# Side-chain swaps in a minibinder for CysO-cysteine peptidase

The starting design is a helical, 66-residue minibinder against CysO-cysteine peptidase. Every structure and binding effect here comes from computation, and none has been measured.

Target: MLTITQALHDQIVAHARQDHPDEACGVVAGPVGSGRPERFIPMLNAARSPTFYEFDSGDLLKLYREMDDRDEEPVVIYHSHTATEAYPSRTDISYANEPGAHYVLVSTADTDDAGPFQFRSFRIVDGEVTEEEVKIVEAYG

Starting binder: QSLEEKERVAEELLAEFVGEEAVEALRRSTGRYSPEAIREVLRTGSFSPRQKRFLRFLIMLFYESR

The two are predicted to dock like this:
């Protein structure tokens, strides 16, 4: 189960909608071992593409150094799909290498009129995908 | 972003956070800085939890969603 604040959920969704029709991507960092998403880190899709995303190499280096300095790790790794459902692609699964992270997908395909699954969370462990429940809270308890 | 630039950033992170020995090992093996090479180094090497975190993060550098 992913427990995440309404504010962080809304920030991820807003980033995905703002970058549409390009895929959005980013991270929510939290203290090492906490499992608690705390710091929203939207990232530039260096590919500027509606069908894939790519992190800028310099931005990744910066991100990693900032998290290491803060004793943080990526708790949520997110990206958006602009024309398909919010489910990890075969490529997403093959490159997933953070078994402790929550892989969040947002679909910005037109589902505003009660379309299913705009915000979904997965665990990806050794190529095996397990969807998990998302619990939205106002604040952590 | 070119593959060359991605490999340069990977090499910098490896040297800084894992050590030059890991850089040299990857250079001698096939698939130097690819996700496959990084996963192999993770599987076969002895690394601290912090070093493993760095190596796993490097895979994101080569990541392209489809």
């Amino acid at each position: 189960m992913l427990t995440i604040t309404q504010a962080l959920h809304d920030q991820i969704v807003a980033h995905a909608r703002q970058d549409h029709p390009d895929e959005a991507c980013g991270v929510v960092a939290g203290p090492v071992g906490s499992g608690r998403p705390e710091r929203f880190i939207p990232m530039l899709n260096a590919a500027r593409s509606p069908t894939f995303y790519e992190f800028d190499s310099g931005d990744l280096l910066k991100l990693y150094r900032e998290m290491d300095d803060r004793d943080e790790e990526p708790v949520v790794i997110y990206h958006s799909h602009t024309a398909t459902e919010a489910y990890p692609s075969r490529t997403d699964i093959s490159y997933a290498n953070e078994p402790g992270a929550h892989y969040v997908l947002v679909s910005t395909a037109d589902t505003d009129d009660a379309g299913p699954f705009q915000f979904r969370s997965f665990r990806i462990v050794d190529g095996e995908v397990t969807e998990e429940e998302v619990k939205i809270v106002e604040a952590y308890g | 972003q070119s593959l060359e630039e991605k490999e340069r950033v990977a090499e910098e992170l490896l040297a800084e956070f894992v050590g030059e020995e890991a850089v040299e090992a990857l250079r001698r093996s096939t698939g130097r800085y690819s996700p496959e090479a990084i996963r192999e180094v993770l599987r076969t090497g002895s690394f601290s939890p912090r070093q493993k975190r760095f190596l796993r993060f490097l895979i994101m550098l080569f990541y392209e969603s489809r």

The binder's first and fourth helices lie against a target helix carrying L60, L61 and Y64, with binder F57 and M60 in hydrophobic surroundings. Binder K6, E12, E16 and R50 form salt bridges nearby. In the tail, binder Y63 sits against target Y53 and Y95 and hydrogen-bonds to D92.

Swaps always refer to the binder. Each mutant is built on, and compared with, the running best, initially the starting design.

## 1. R53Y/F54G

Against the target, R53Y/F54G makes for a worse predicted binder. In helix 4, R53 only grazes the target, near E73 and E98, while F54 rests on target Y64. The mutant has no reliable placement. Lost charge, lost ring contact or glycine's tendency to loosen helices could each contribute.

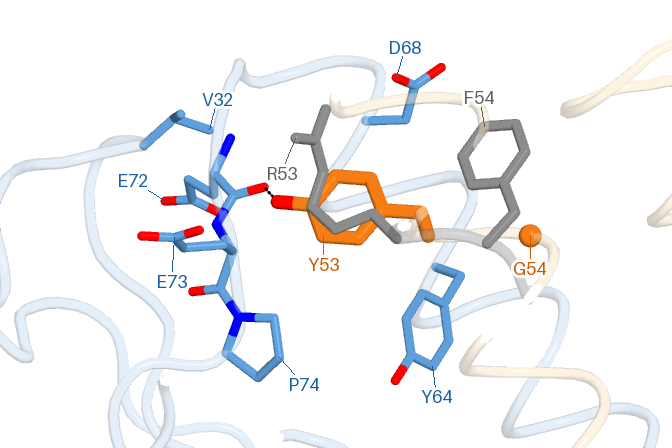
R53Y/F54G near target V32, Y64 and E73, with old side chains gray, new ones orange and target residues blue. These views use one predicted model apiece and draw its polar contacts as dashes; the text counts only contacts that most of the models share.

## 2. E16M/F54Y/F62V

On the matter of E16M/F54Y/F62V, predicted binding suffers. Methionine cannot keep the salt bridge from binder E16 to target R65. Tyrosine adds a hydroxyl beside target Y64, and valine replaces a ring that only brushes target Y95. The pose is uncertain, so the lost bridge is just one suspect.

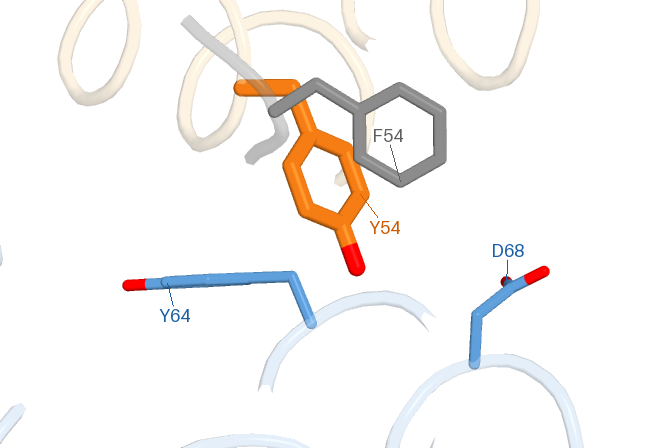
F54Y with target Y64 and D68.

## 3. R56G/Y63F/E64A

Carrying R56G/Y63F/E64A, the binder is expected to attach less firmly. Binder R56 loses the charge that pairs with target E98, and Y63 the hydroxyl that bonds to target D92. Binder E64 has little contact to lose. No dependable complex emerges to separate these effects.

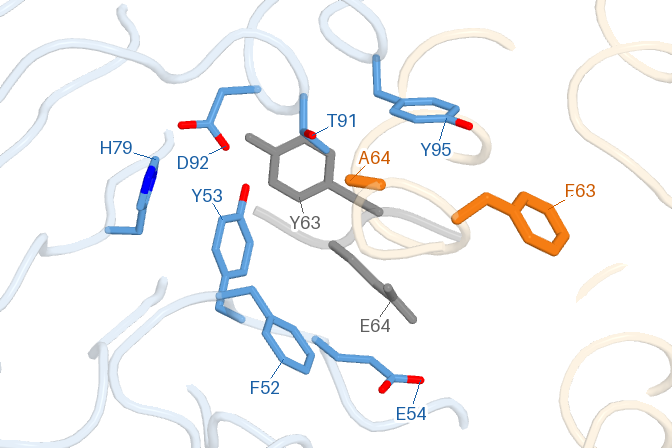
Y63F/E64A with target Y53, T91, D92 and Y95.

## 4. F62E/E64F

The F62E/E64F variant is predicted to bind less strongly than the running best. Binder F62 skims target Y95, and binder E64 skims target Y53 and T91. Such light contacts do not explain the decline, and the new pose is unresolved.

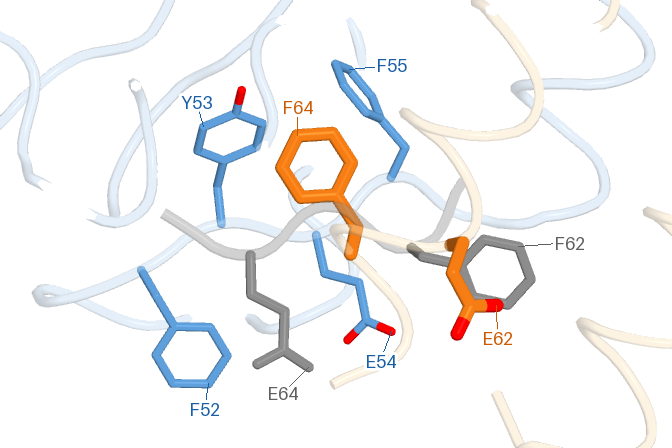
F62E/E64F laid onto the earlier design's pose, with target F52, Y53, E54 and F55.

## 5. F17L/L42K/F57I

F17L/L42K/F57I seems to hurt predicted binding. Binder F17 and F57 both meet target Y64, and F57 also reaches target L60 and L63. Smaller aliphatic side chains may fill that space poorly, while L42K puts charge at a mostly noninteracting hydrophobic position. The mutant cannot be placed with confidence.

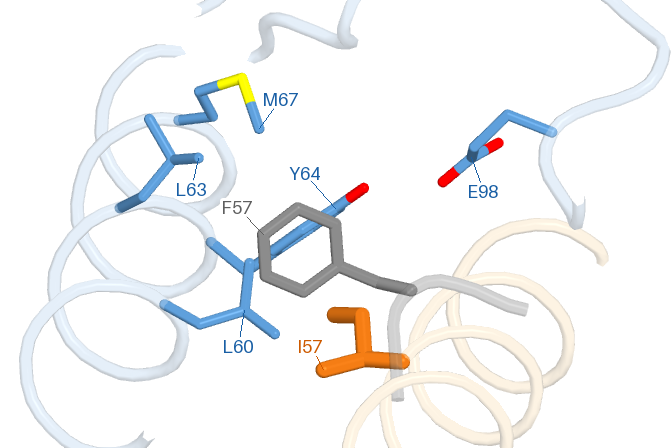
F57I with target L60, L63, Y64 and M67.

## 6. R56M/R66H

R56M/R66H makes for a worse binder in the prediction. Methionine gives up the salt bridge to target E98, and histidine shortens the terminal side chain lying against target F52. Both mutants lacking binder R56 have declined without a clear pose, though neither isolates it.

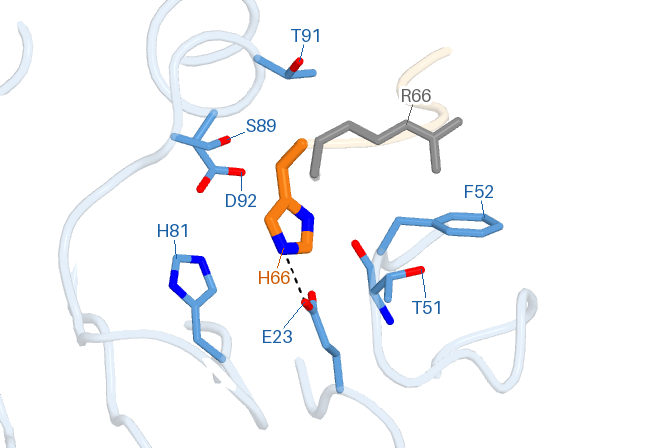
R66H with target F52, S89, T91 and D92.

## 7. I59A/Y63R

With I59A/Y63R, predicted binding improves. Binder A59 keeps isoleucine's contact with target N97 but loses Y95. Binder R63 still lies along target Y53 and Y95, adds F52, hydrogen-bonds to the Y53 backbone and turns the D92 hydrogen bond into a salt bridge. Arginine's flat, charged tip plausibly suits an acid among aromatic rings.

Elsewhere, binder R53 and R56 gain contact with target E73 and P99, respectively, and binder F57 gains a backbone hydrogen bond to target E98. Both swaps carry forward, sharing the credit.

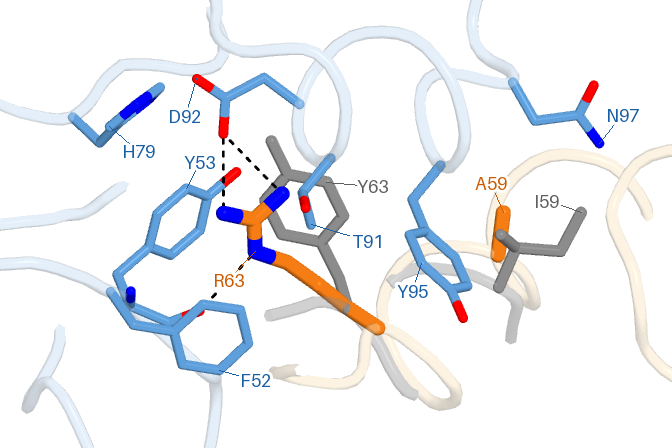
I59A/Y63R with target Y53, D92, Y95 and N97.

## 8. R50Y/F57H/E64G

Carrying R50Y/F57H/E64G, the binder is expected to attach far less firmly. R50Y removes the salt bridge to target D68, F57H puts a polar ring among target L60, L63, Y64 and M67, and E64G trims a peripheral side chain. Without a trustworthy pose, the cause remains open.

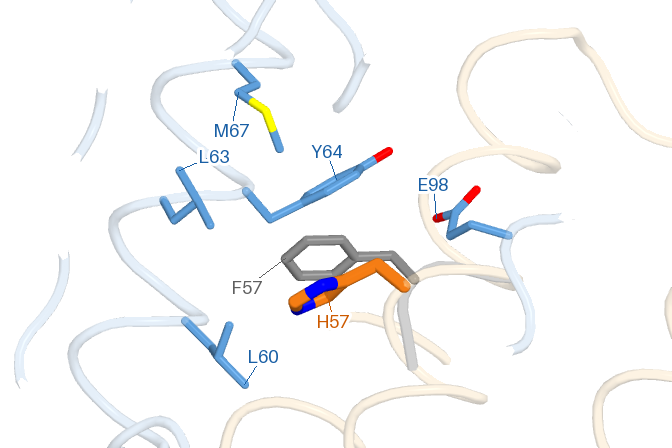
F57H laid onto the earlier design's pose, with target L60, L63, Y64 and M67.

## 9. A15V/R50Y/E64G

The A15V/R50Y/E64G variant is predicted to bind far less strongly than the running best, and its position is uncertain. Binder A15 has no consistent target contact. This decline occurs with binder F57 intact, drawing attention to the swaps shared with mutant 8, especially the one that breaks the bridge to target D68.

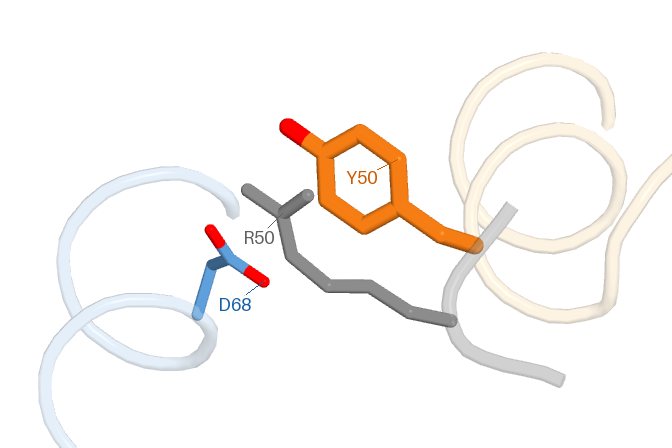
R50Y with target D68.

## 10. F54S/F57D/M60D

F54S/F57D/M60D seems to hurt predicted binding badly. It strips hydrophobic side chains from target Y64 and the patch around target F55, L60 and I77. No convincing pose remains. Burying aspartates there would probably cost hydration with little in return.

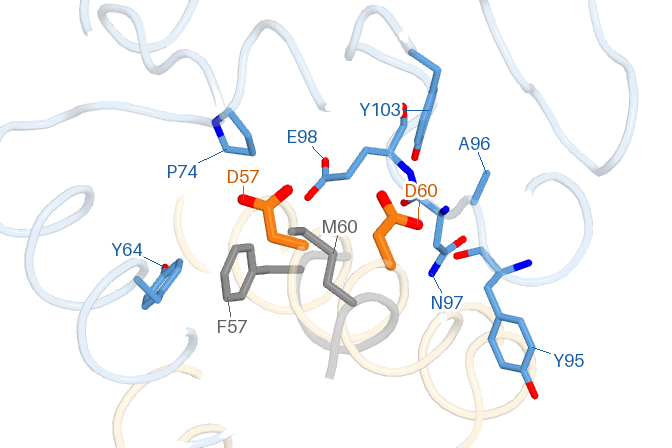
F57D/M60D laid onto the earlier design's pose, with target Y64, P74, Y95 and E98.

## 11. Q1N/F17E/R63I

Against the target, Q1N/F17E/R63I makes for a worse predicted binder. Asparagine shortens binder Q1, which hydrogen-bonds to target E54 and the backbone of F55 and S57. Glutamate replaces a ring beside target Y64 and acidic D68, and isoleucine cannot pair with target D92. Any could matter, and the geometry is unsettled.

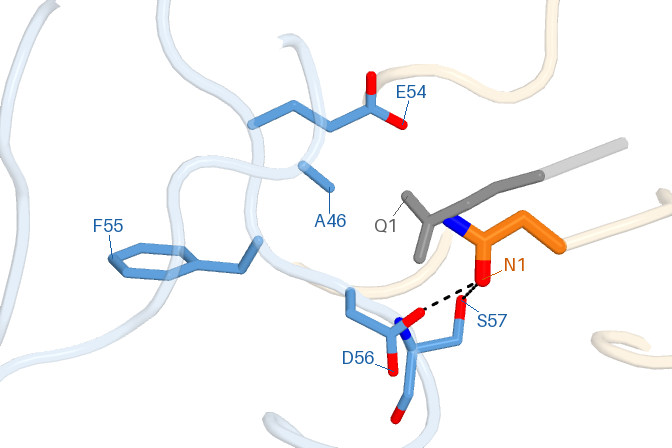
Q1N with target E54, F55, D56 and S57.

## 12. Q1R/V9G/F17Y

With Q1R/V9G/F17Y, predicted binding suffers greatly. Arginine may not fit binder Q1's hydrogen-bond network, and tyrosine adds a hydroxyl near target Y64, R65 and D68. Binder V9 only brushes target S57 and L61 here, but glycine could weaken helix 1. No reliable structure tests these ideas.

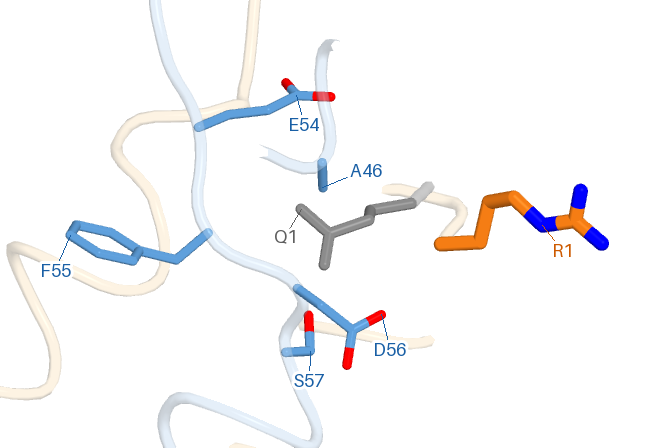
Q1R with target E54, F55, D56 and S57.

## 13. R39P/F57I

Carrying R39P/F57I, the binder is expected to attach much less firmly. Proline removes binder R39's hydrogen bond to target N97 and may distort helix 3. Isoleucine again replaces the ring beside target L60, L63 and Y64, and again the complex is poorly defined.

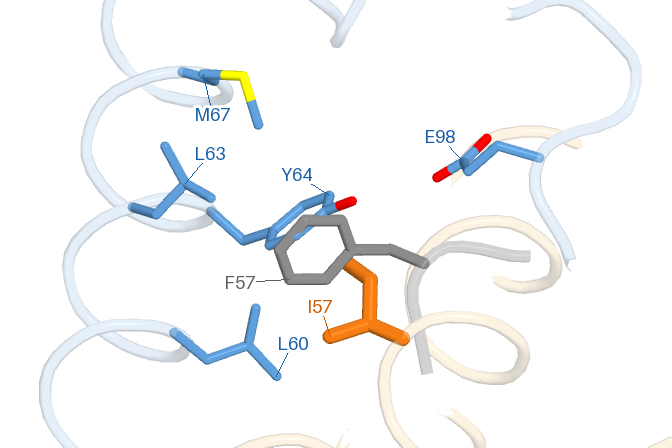
F57I with target L60, L63, Y64 and M67.

## 14. F54A/F57H/E64G

The F54A/F57H/E64G variant is predicted to bind more strongly than the running best. Binder A54 gives up steady contact with target Y64. Binder H57 leaves target L60, L63 and M67, but contacts Y64 and P74 and adds hydrogen bonds with Y64 and E98. Binder G64 stays peripheral. In helix 1, V9 and E12 settle against target L61, and L13 replaces F17 on target Y64.

All three swaps carry forward. Mutant 8 also has F57H/E64G, so the contrast comes from keeping binder R50, introducing A54, or both.

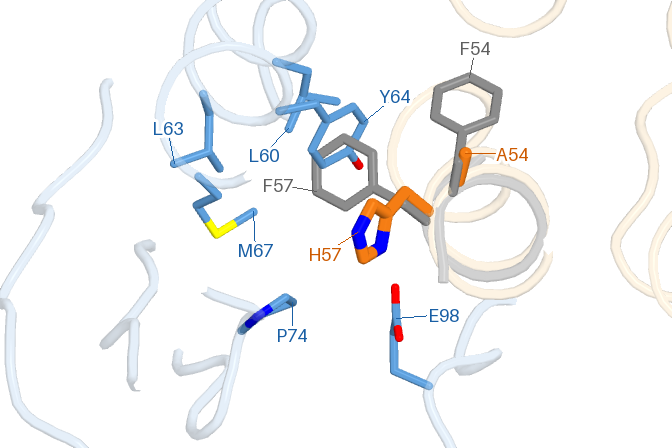
F54A/F57H with target L60, Y64, P74 and E98.

## 15. A25L/P35V/R50Y

A25L/P35V/R50Y seems very damaging to predicted binding. Binder A25 makes no lasting target contact, P35 rests on target Y95, and R50 pairs with target D68. Every R50Y mutant has now declined sharply and lacked a credible pose, suggesting that this bridge matters, although other swaps always accompany it.

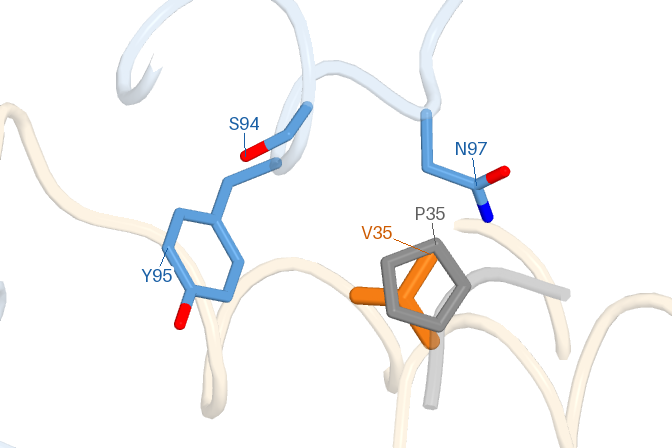
P35V with target S94, Y95 and N97.

## 16. V9I/R63P

V9I/R63P makes for a far worse predicted binder. Isoleucine adds bulk against target S57 and L61. Proline forfeits binder R63's bonds to target D92 and the Y53 backbone and constrains the tail. That looks the larger disruption, but no firm pose confirms it.

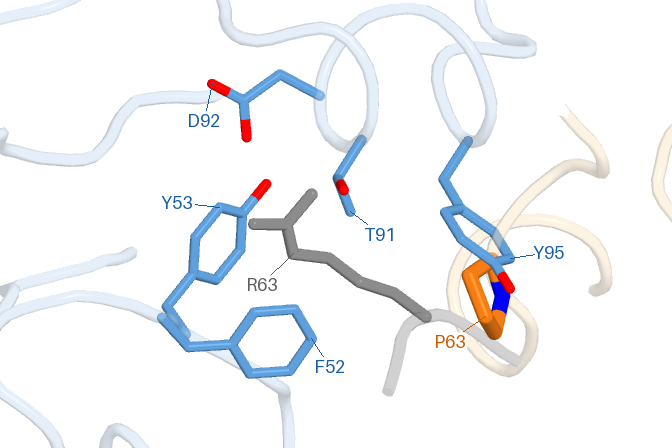
R63P laid onto the earlier design's pose, with target Y53, D92 and Y95.

## 17. E5R/E16Q/F62L

On the matter of E5R/E16Q/F62L, predicted binding suffers severely, leaving the placement in doubt. Binder E5 and F62 make only glancing contact with target S57 and Y95, respectively. Glutamine keeps binder E16's shape without its charge, so, as in mutant 2, the lost bridge to target R65 is a candidate. Both mutants also replace binder F62, however.

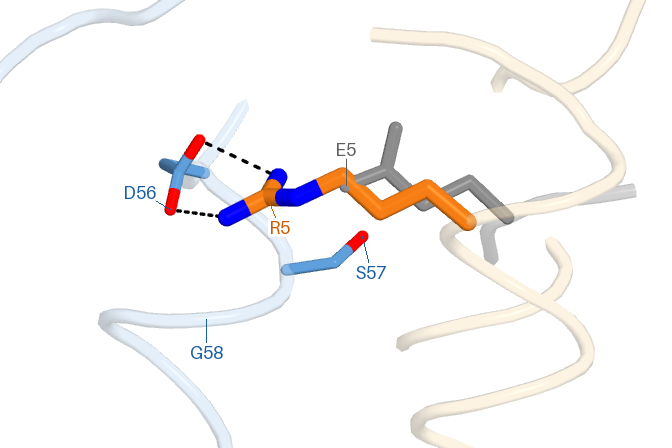
E5R with target D56, S57 and G58.

## 18. H57F/L61I/R63Y

Carrying H57F/L61I/R63Y, the binder is expected to attach far more firmly. Binder F57 regains target L60, L63 and M67 while keeping Y64, P74 and the backbone hydrogen bond to E98. Binder I61 retains target L60 but drops S57. Binder Y63 trades arginine's salt bridge for a hydrogen bond to target D92, loses the Y53 backbone bond, and lies against target Y53, T91 and Y95.

Around target Y64, binder F17 returns, A54 gains a backbone hydrogen bond and M60 loses contact. Phenylalanine may fill this site better with small A54 nearby, but no swap is isolated. All three carry forward.

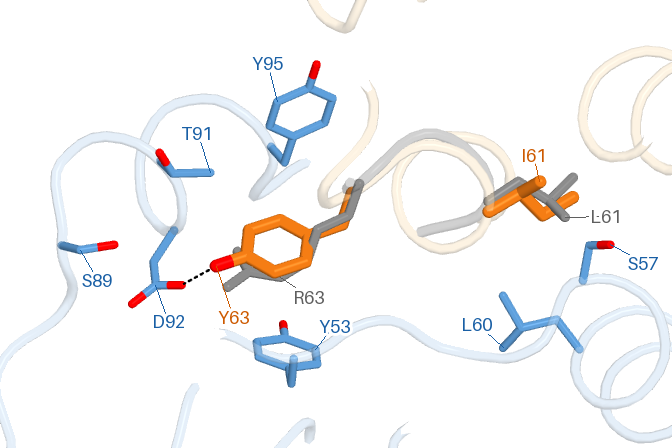
L61I/R63Y with target Y53, L60, D92 and Y95.

## 19. V9T/Y63R/S65E

The V9T/Y63R/S65E variant is predicted to bind about as strongly as the running best. Binder T9 keeps valine's contacts and adds a hydrogen bond to target S57. Binder R63 restores the bridge to target D92 and the Y53 backbone bond but leaves T91 and Y95. Binder E65 gains a backbone hydrogen bond to target Y95, where serine only grazed it. Binder Q1 shifts from target E54 and F55 toward D56. Gains and losses may cancel, and the swaps are not kept.

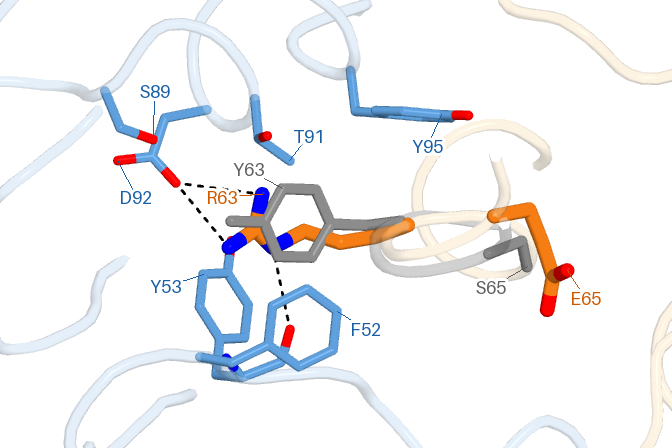
Y63R/S65E with target Y53, T91, D92 and Y95.

## What the target wants

The overall best is mutant 18, with a confidently modelled interface and far better predicted binding than the start. Its net swaps are F54A/I59A/L61I/E64G.

Final binder: QSLEEKERVAEELLAEFVGEEAVEALRRSTGRYSPEAIREVLRTGSFSPRQKRALRFLAMIFYGSR

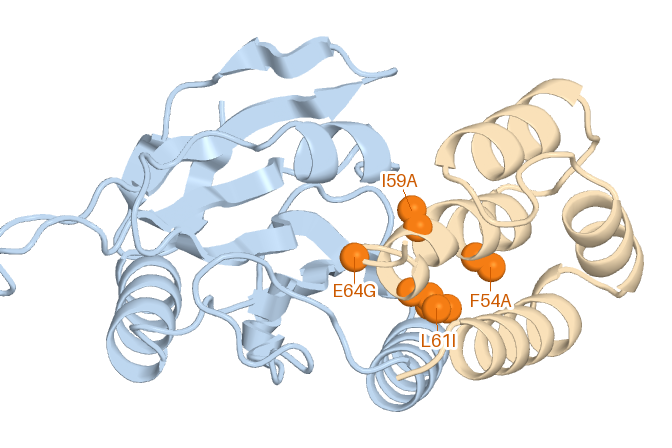
The final complex, with the target pale blue, the binder pale orange and side chains that differ from the start as orange spheres.

The predictions favor a hydrophobic center. Binder F57 contacts target L60, L63, Y64, M67 and P74, while binder M60 covers target F55, L60 and I77, supported by I61. Histidine at binder 57 works in one combination, but the best design has phenylalanine. Binder V9, L13 and F17 line target L61 and Y64, and alanine suffices at binder 54 and 59.

Around this center, the predictions favor complementary polar groups: binder R50 opposite target D68, binder E12 and E16 opposite target R65, and binder K6 and Q1 by target E54. Binder 63 suits tyrosine or arginine, each able to lie along target Y53 and bond to D92.

Since swaps always come in groups, the cautions are inferences. The predictions argue against removing the charge at binder 16, 50 or 56, placing isoleucine at 57 or acids at 57 and 60, introducing proline at 39 or 63, and leaving binder 63 without a side-chain hydrogen-bond donor.